Researcher: A tryptophan sits among tyrosines and positively charged side chains at this site on the target, the Mrr-like N-terminal domain of a restriction system protein from unclassified Bacillota. The binder is a 67-residue miniprotein with three helices.

Target: MPIPKYQEMMLPLLRYLSDGEKHTTKELYCYLSIFFNLTEEEVKQKMLNRNHGIFYDRLGWAKLYLQKAKLIESVARSTLKITSRGKEVLEDINLSELSPSFLVQFPEFELFLRKATR

Starting binder: QTPEELFDAFDTLQDLLHEIKAAHGVDGDEELSPEERARIVREFIAKAIQMPGISPEQLRAFLDAFQ

Here is the predicted structure of the unmutated complex.
């Protein structure tokens, strides 16, 4: 099974945190690997010509964008919790996937993207 | 150091690296030119050496694994 793109990970990540409790990033990585039915080999797969994991990298992007949109927050090192805004997003029964185009409705995320330069 | 401590250090360092990449307009898996990569790595190192709870050994291990 191909390793999911970060856009595919954001909504399952947010749903995992929906109990409102603190969860570590290690717990998230373990949960999402099972959620996407990844094999041990797929979880350990490295980027081409690099020595770091594709799954870990993409999950890090999903986490960053959810944080920039203020749907989740860091409450300690490597420890996350859903925000009230994140819970409101989960009340939308028509969502199948989150994306940067969905997240730009939130002023913090829109400002972050507008200030980003390449 | 325990495996959990190393994982948390790497997670923290990856968060910093992604924050820097995103601030430069990089999105996810996008390829970087050698110049862009070098600029981002220099900024990353400058910030990472100031982080509390990150040892020089952890930073070196991260750079070896992610470079």
């Amino acid at each position: 099974m191909p390793i999911p793109k970060y856009q595919e990970m954001m909504l399952p990540l947010l749903r995992y945190l929906s109990d409102g409790e603190k969860h570590t990033t290690k717990e998230l990585y373990c949960y999402l690997s099972i959620f996407f039915n990844l094999t041990e080999e797929e979880v350990k797969q490295k980027m081409l010509n690099r020595n770091h994991g594709i799954f870990y990298d993409r999950l890090g992007w999903a986490k960053l964008y959810l944080q920039k949109a203020k749907l989740i927050e860091s409450v300690a090192r490597s420890t996350l919790k859903i925000t009230s805004r994140g819970k409101e997003v989960l009340e939308d029964i028509n969502l199948s996937e989150l994306s940067p185009s969905f997240l730009v409705q939130f002023p913090e995320f829109e400002l972050f993207l507008r200030k980003a330069t390449r | 150091q325990t495996p959990e401590e190393l994982f948390d250090a790497f997670d923290t360092l990856q968060d910093l690296l992604h924050e820097i990449k995103a601030a430069h307009g990089v999105d996810g898996d996008e390829e970087l030119s050698p110049e862009e990569r070098a600029r981002i790595v220099r900024e990353f190192i400058a910030k990472a050496i100031q982080m509390p709870g990150i040892s020089p050994e952890q930073l070196r291990a991260f750079l070896d694994a992610f470079q």

Modeller: That is the target's Trp61, which the binder's first helix lies against. All structures and binding effects here are computed and would need confirming by experiment.

Researcher: Assess whether Phe10Tyr damages binding.

Modeller: It doesn't; predicted binding improves. In the binder's first helix, Phe10 makes no lasting contact, whereas Tyr10 hydrogen-bonds to the target's His52 and rests against His52 and Tyr56. The added hydroxyl probably anchors the ring. This becomes the best design so far, the base for further mutations.

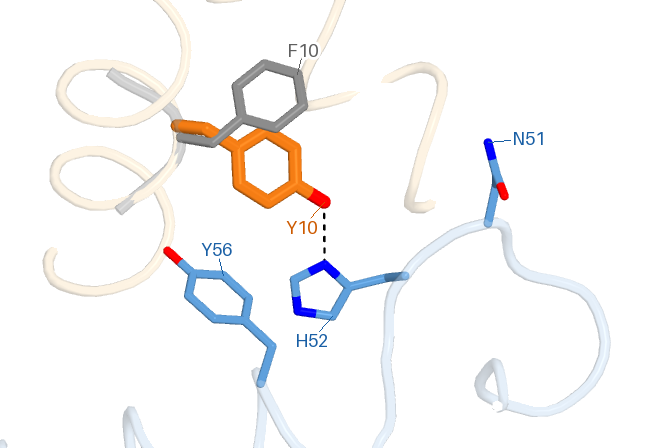
Phe10Tyr beside target Asn51, His52 and Tyr56, with the old side chain gray, the new one orange and target residues blue. Throughout, dashed lines are the polar contacts of just the one model drawn; only those that persist from model to model count as bonds in the text.

Researcher: What does Ala22Glu+Ala23Ser+Pro52Leu+Phe66Leu do to binding?

Modeller: It greatly weakens predicted binding, and no reliable bound structure emerges. Before the change, binder Ala22 nestles against the target's Trp61 and Phe112. A charged glutamate may suit that aromatic patch poorly, but any of the four mutations could contribute.

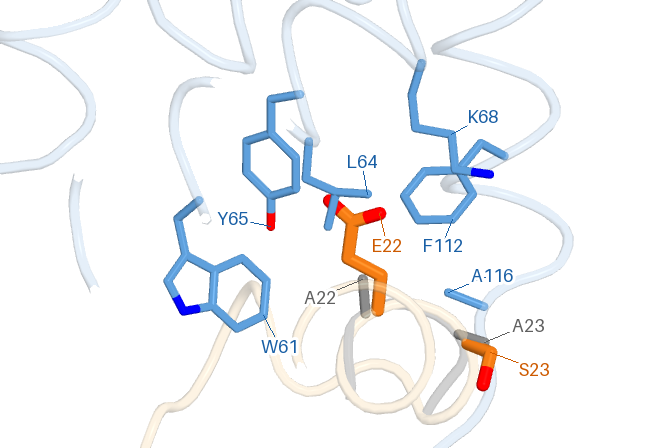
Ala22Glu+Ala23Ser laid onto the earlier pose, near target Trp61, Phe112 and Ala116.

Researcher: Determine whether binding rises after Phe7Glu+Asp27Pro.

Modeller: No, it falls steeply in the prediction. Binder Phe7 covers the target's Thr25, Lys26 and Tyr56, while glutamate only grazes Lys26. In the loop after the first helix, proline loses Asp27's hydrogen bonds to target Tyr6 and Tyr65. Either loss could matter.

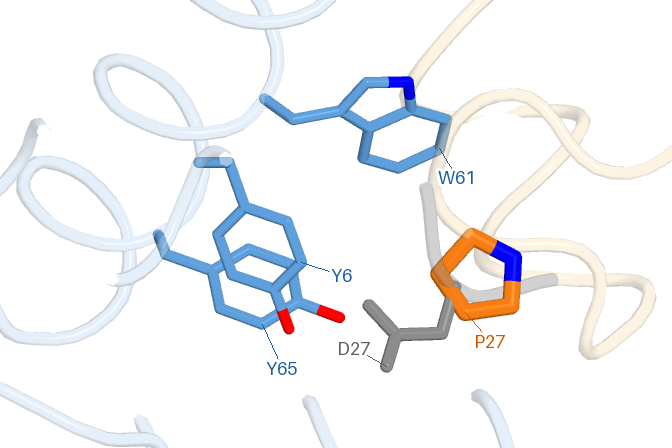
Asp27Pro with target Tyr6, Trp61 and Tyr65.

Researcher: Suppose we introduce Asp8Lys+Glu19His+Lys21His+Glu31Ala. What happens?

Modeller: Predicted binding decreases sharply, leaving no trustworthy pose. The mutations remove binder Glu19, which forms a salt bridge with the target's Lys68, and Lys21, which leans on its Trp61. Shedding acids against a positive surface is a plausible cause.

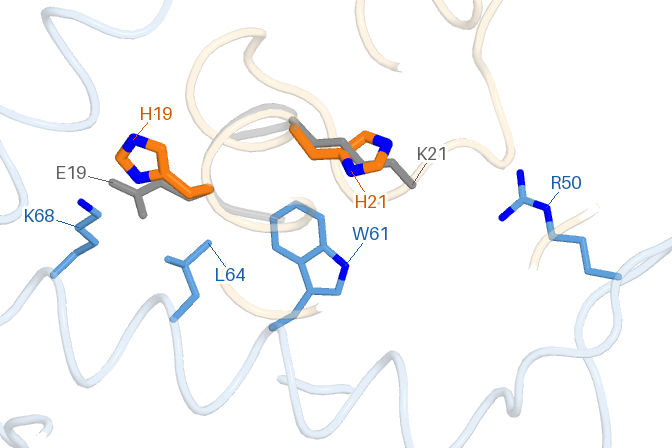
Glu19His+Lys21His laid onto the earlier pose, near target Arg50, Trp61 and Lys68.

Researcher: Would Phe7Leu+Glu31Ala+Phe66His+Gln67Glu compromise the binder's hold?

Modeller: Yes, the modelled hold is weaker. Leu7 keeps only a glancing contact with the target's Tyr56. Near the binder's tail, His66 gains hydrogen bonds to target Arg50 and His52, and Ala31's backbone gains one to target Arg118, yet these apparently don't compensate.

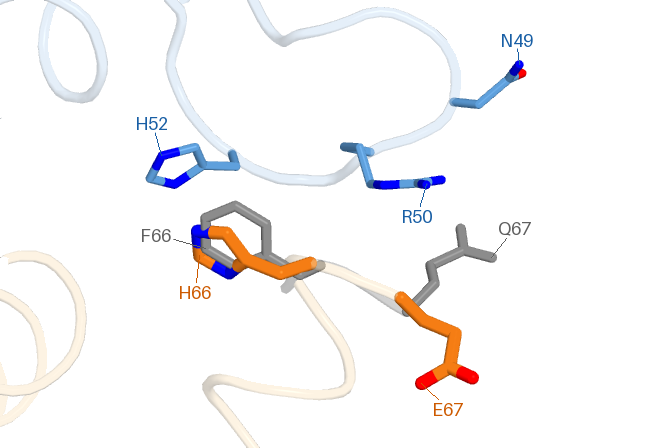
Phe66His+Gln67Glu with target Asn49, Arg50 and His52.

Researcher: Does the Glu36Leu variant bind less well than the best design so far?

Modeller: Yes, far less well by prediction. Neither side chain, in the binder's second helix, steadily touches the target, so direct contacts don't explain it. Elsewhere, binder Glu19 and Asp27 lose some packing, suggesting an indirect effect.

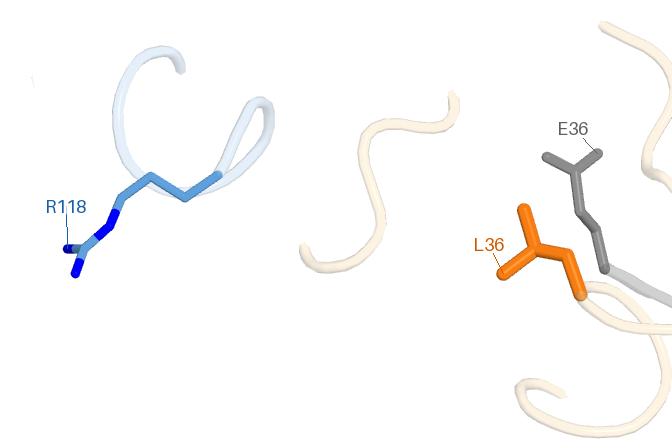
Glu36Leu with target Arg118.

Researcher: Assess whether Asp29Pro damages binding.

Modeller: It does; predicted binding suffers. The binder's loop residue Asp29 forms a salt bridge with the target's Arg58, despite lying near its like-charged Asp57. Proline finds no replacement contact in this loop, and neighbouring binder Asp27 stops packing against target Tyr6.

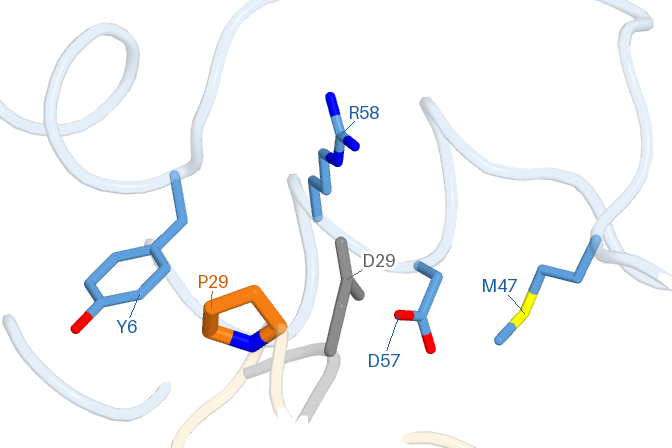
Asp29Pro with target Tyr6, Asp57 and Arg58.

Researcher: What does Phe66Trp do?

Modeller: Nothing notable; computed binding holds steady. Either ring rests on the target's His52, and Trp66 adds a backbone hydrogen bond to its Arg50. Extra bulk seems to offer little here, and the mutation isn't kept.

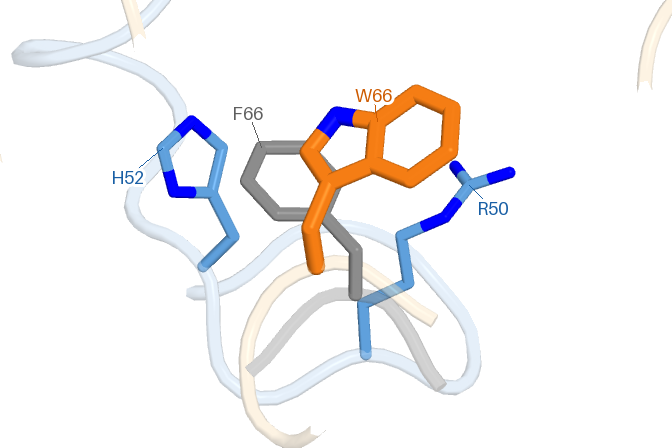
Phe66Trp with target Arg50 and His52.

Researcher: Determine whether binding rises after Gly25Asn+Pro52Tyr.

Modeller: No, it is predicted to fall a long way. Asn25 reaches the target's Ala116 and Arg118, but Tyr52 loses the proline's backbone hydrogen bond to target Arg77. Glycine and proline often set a loop's shape, so either replacement might distort the binder.

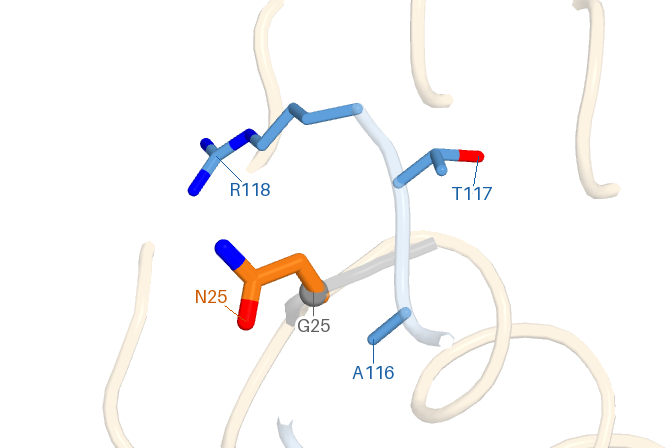
Gly25Asn with target Ala116, Thr117 and Arg118.

Researcher: What happens if we introduce Gln14Arg+Phe66Leu?

Modeller: Predicted binding stays put, so neither is kept. Arg14 still lies against the target's Tyr56 but lacks glutamine's hydrogen bonds, while Leu66 leaves target His52. Binder Tyr10 also loses contacts. New contacts from binder Phe7 and Asp11 to target Tyr29 may offset this.

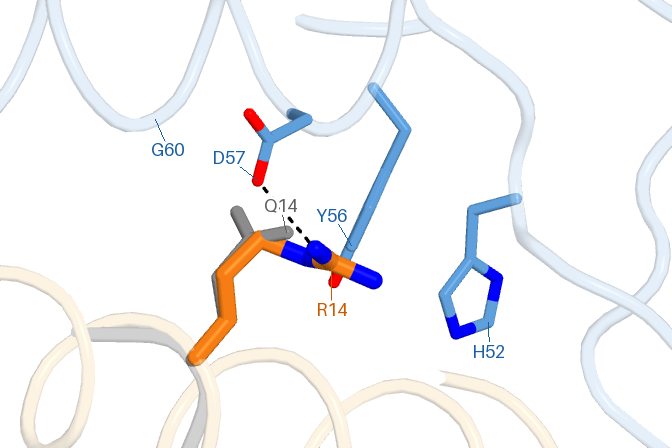
Gln14Arg with target His52, Tyr56 and Asp57.

Researcher: Would Gln14Ser+Asp27Leu+Asp29Pro+Phe66Gln compromise the hold?

Modeller: Unlikely; the modelled hold tightens. Leu27 trades aspartate's side-chain hydrogen bonds for packing against the target's Phe112 and Ala116, with a backbone hydrogen bond to its Tyr65. Pro29 now sits against target Tyr6 and Trp61. Ser14 stays against target Tyr56, and Gln66 hydrogen-bonds to target His52.

Asp29Pro is unfavorable alone, so its effect appears to depend on its companions, perhaps because leucine repositions the loop on this nonpolar patch. All four carry forward in the best design so far.

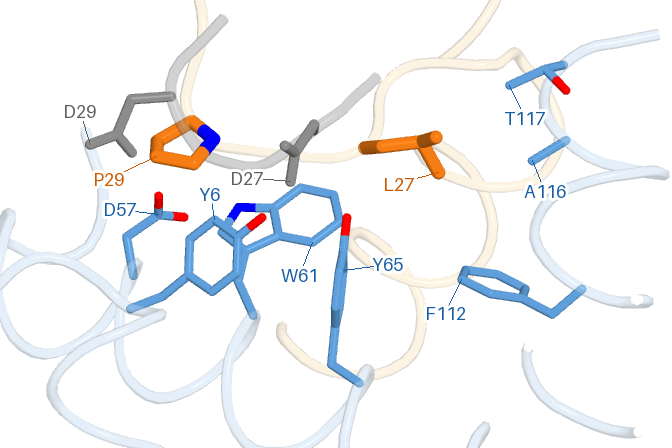
Asp27Leu+Asp29Pro with target Tyr6, Trp61, Tyr65, Phe112 and Ala116.

Researcher: Does the Tyr10Phe+Thr12Ser+Ser14Arg+Glu19Arg variant bind less well?

Modeller: Yes, predicted binding is much poorer. Phe10 loses the target's His52 and Tyr56, Ser12 only brushes its Arg77, and Arg14 stays against its Tyr56. Arg19 gives up the salt bridge to target Lys68, replacing an attractive charge with a potentially repulsive one. Several losses probably add up.

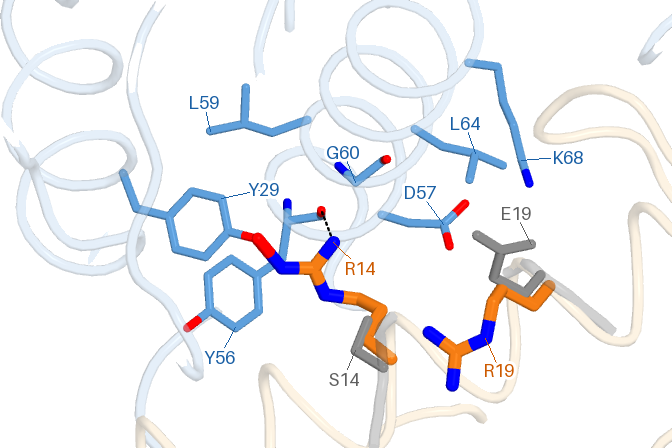
Ser14Arg+Glu19Arg with target Tyr56, Leu64 and Lys68.

Researcher: Assess whether Ala22Arg damages binding.

Modeller: It does, severely; the prediction yields no dependable complex. Binder Ala22 fits against the target's Phe112. Since the variant carrying glutamate here also loses its pose, this spot probably can't accommodate a large, charged side chain.

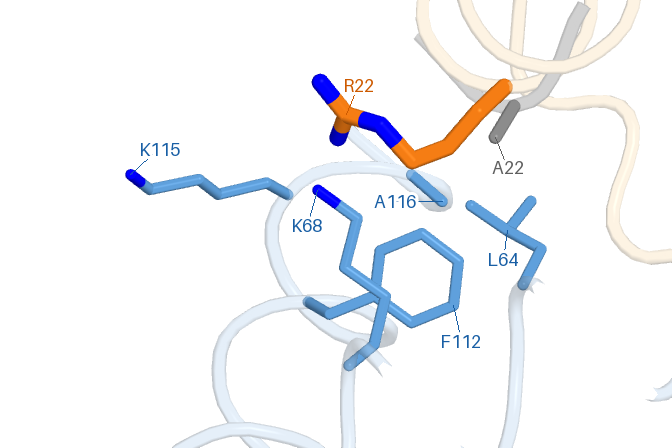
Ala22Arg with target Leu64, Lys68 and Phe112.

Researcher: What does Leu27Tyr do?

Modeller: It weakens predicted binding. Tyrosine touches the target's Tyr65 and Leu113 instead of Phe112 and Ala116, and the backbone hydrogen bond disappears. Binder Pro29 also leaves target Tyr6. The bigger ring seems to unsettle the loop's fit.

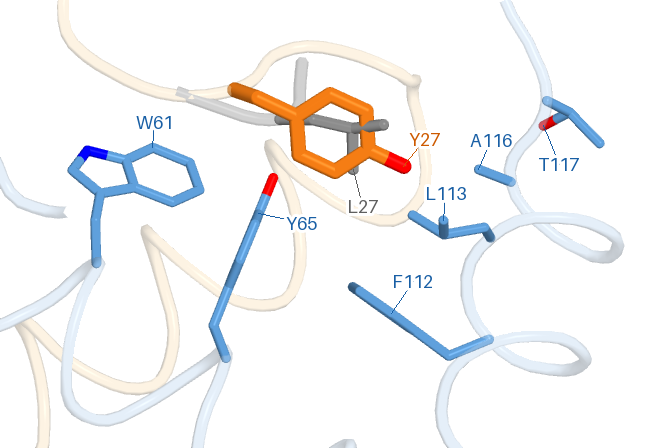
Leu27Tyr with target Tyr65, Phe112, Leu113 and Ala116.

Researcher: Determine whether binding rises after Phe7Met+Asp8Lys+Phe62His+Ala65Glu.

Modeller: No, it stays flat in the prediction, and none is kept. Lys8 still touches the target's Ser78, Glu65 rests against its Asn51, and binder position 62 remains out of contact. Met7 loses all of phenylalanine's packing, so that ring appears dispensable in this combination.

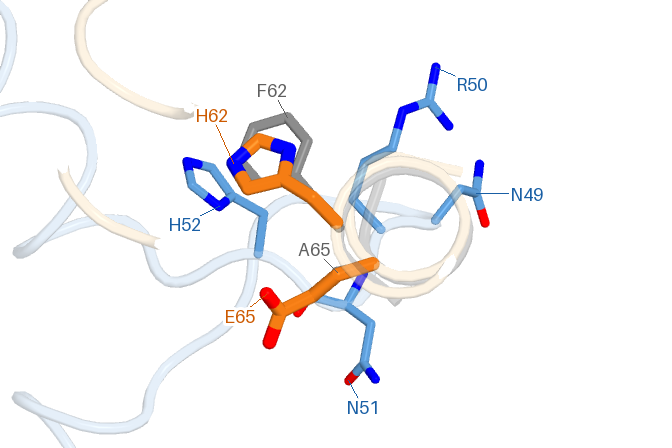
Phe62His+Ala65Glu with target Asn49, Arg50, Asn51 and His52.

Researcher: Suppose we introduce Glu4Leu+Lys21Gly+Gly28Pro+Phe62Gln. What happens?

Modeller: Computed binding decreases drastically. Leu4 gains contact with the target's Lys26, and Pro28 with its Tyr6 and Trp61. However, Gly21 loses Trp61, and binder Leu27 loses target Tyr65 and Phe112. Glycine may loosen the helix, or proline may misdirect the loop; these can't be separated.

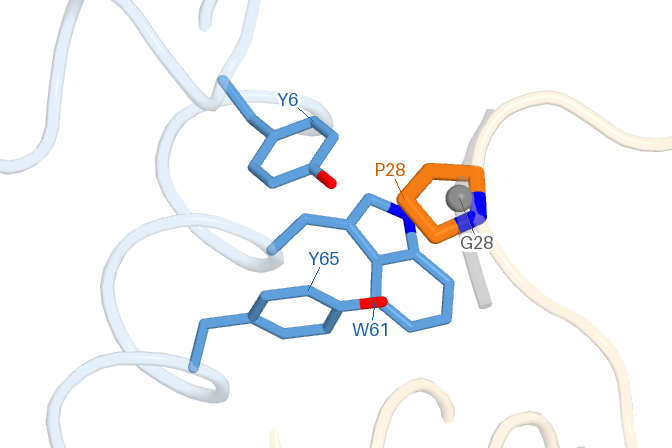
Gly28Pro with target Tyr6, Trp61 and Tyr65.

Researcher: Would Asp8Glu+Leu32Ile compromise the hold?

Modeller: Unlikely; it is expected to tighten, and both are kept. Binder Glu8 still lies against the target's Ser78, though without the backbone hydrogen bond, and neither residue at binder loop position 32 steadily meets the target. The contacts don't account for this gain.

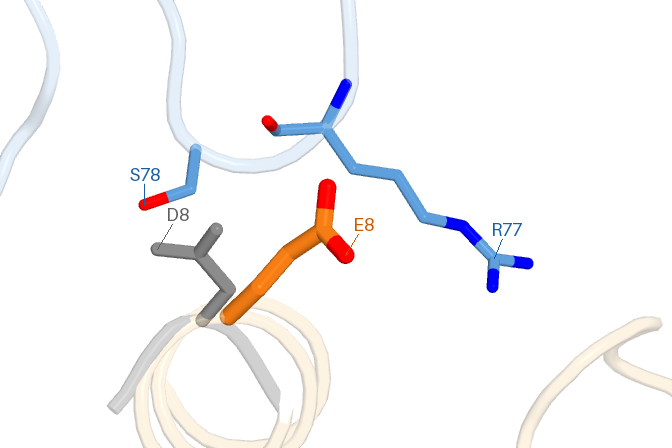
Asp8Glu with target Arg77 and Ser78.

Researcher: Which design is best overall?

Modeller: That last one, predicted to bind far better than the start and with a confidently modelled interface. It carries Asp8Glu+Phe10Tyr+Gln14Ser+Asp27Leu+Asp29Pro+Leu32Ile+Phe66Gln.

Final binder: QTPEELFEAYDTLSDLLHEIKAAHGVLGPEEISPEERARIVREFIAKAIQMPGISPEQLRAFLDAQQ

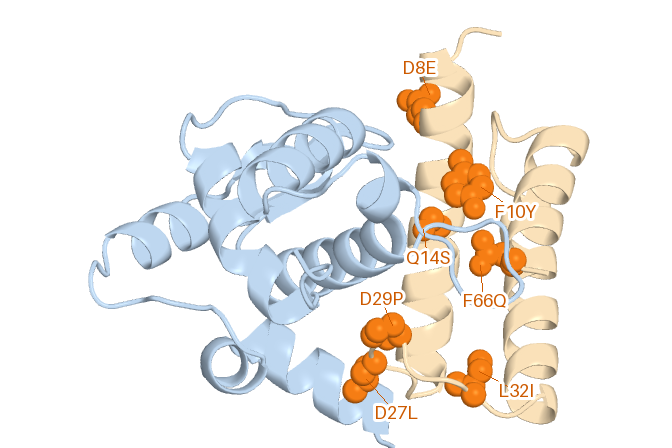
The final complex, with the target pale blue, the binder pale orange and side chains that differ from the start as orange spheres.

Researcher: What does this target want from a binder?

Modeller: The predictions favor a first helix that combines acids with well-fitted rings. Binder Asp11 and Asp15 pair with the target's Lys63, and Glu19 with its Lys68. Tyrosine at binder position 10 supplies a ring and a hydrogen bond for target His52 and Tyr56, while binder His18 and Lys21 lie against target Trp61. Position 22 suits a small, nonpolar alanine.

In the following loop, they favor leucine at 27 together with proline at 29, covering the target's Phe112, Ala116, Tyr6 and Trp61. Binder positions 14 and 66 look more permissive. They argue against charged bulk at 22, tyrosine at 27, proline at 29 on its own and, less certainly, losing the acid at 19. They also favor keeping binder Glu36 over leucine, even though it makes no steady contact with the target.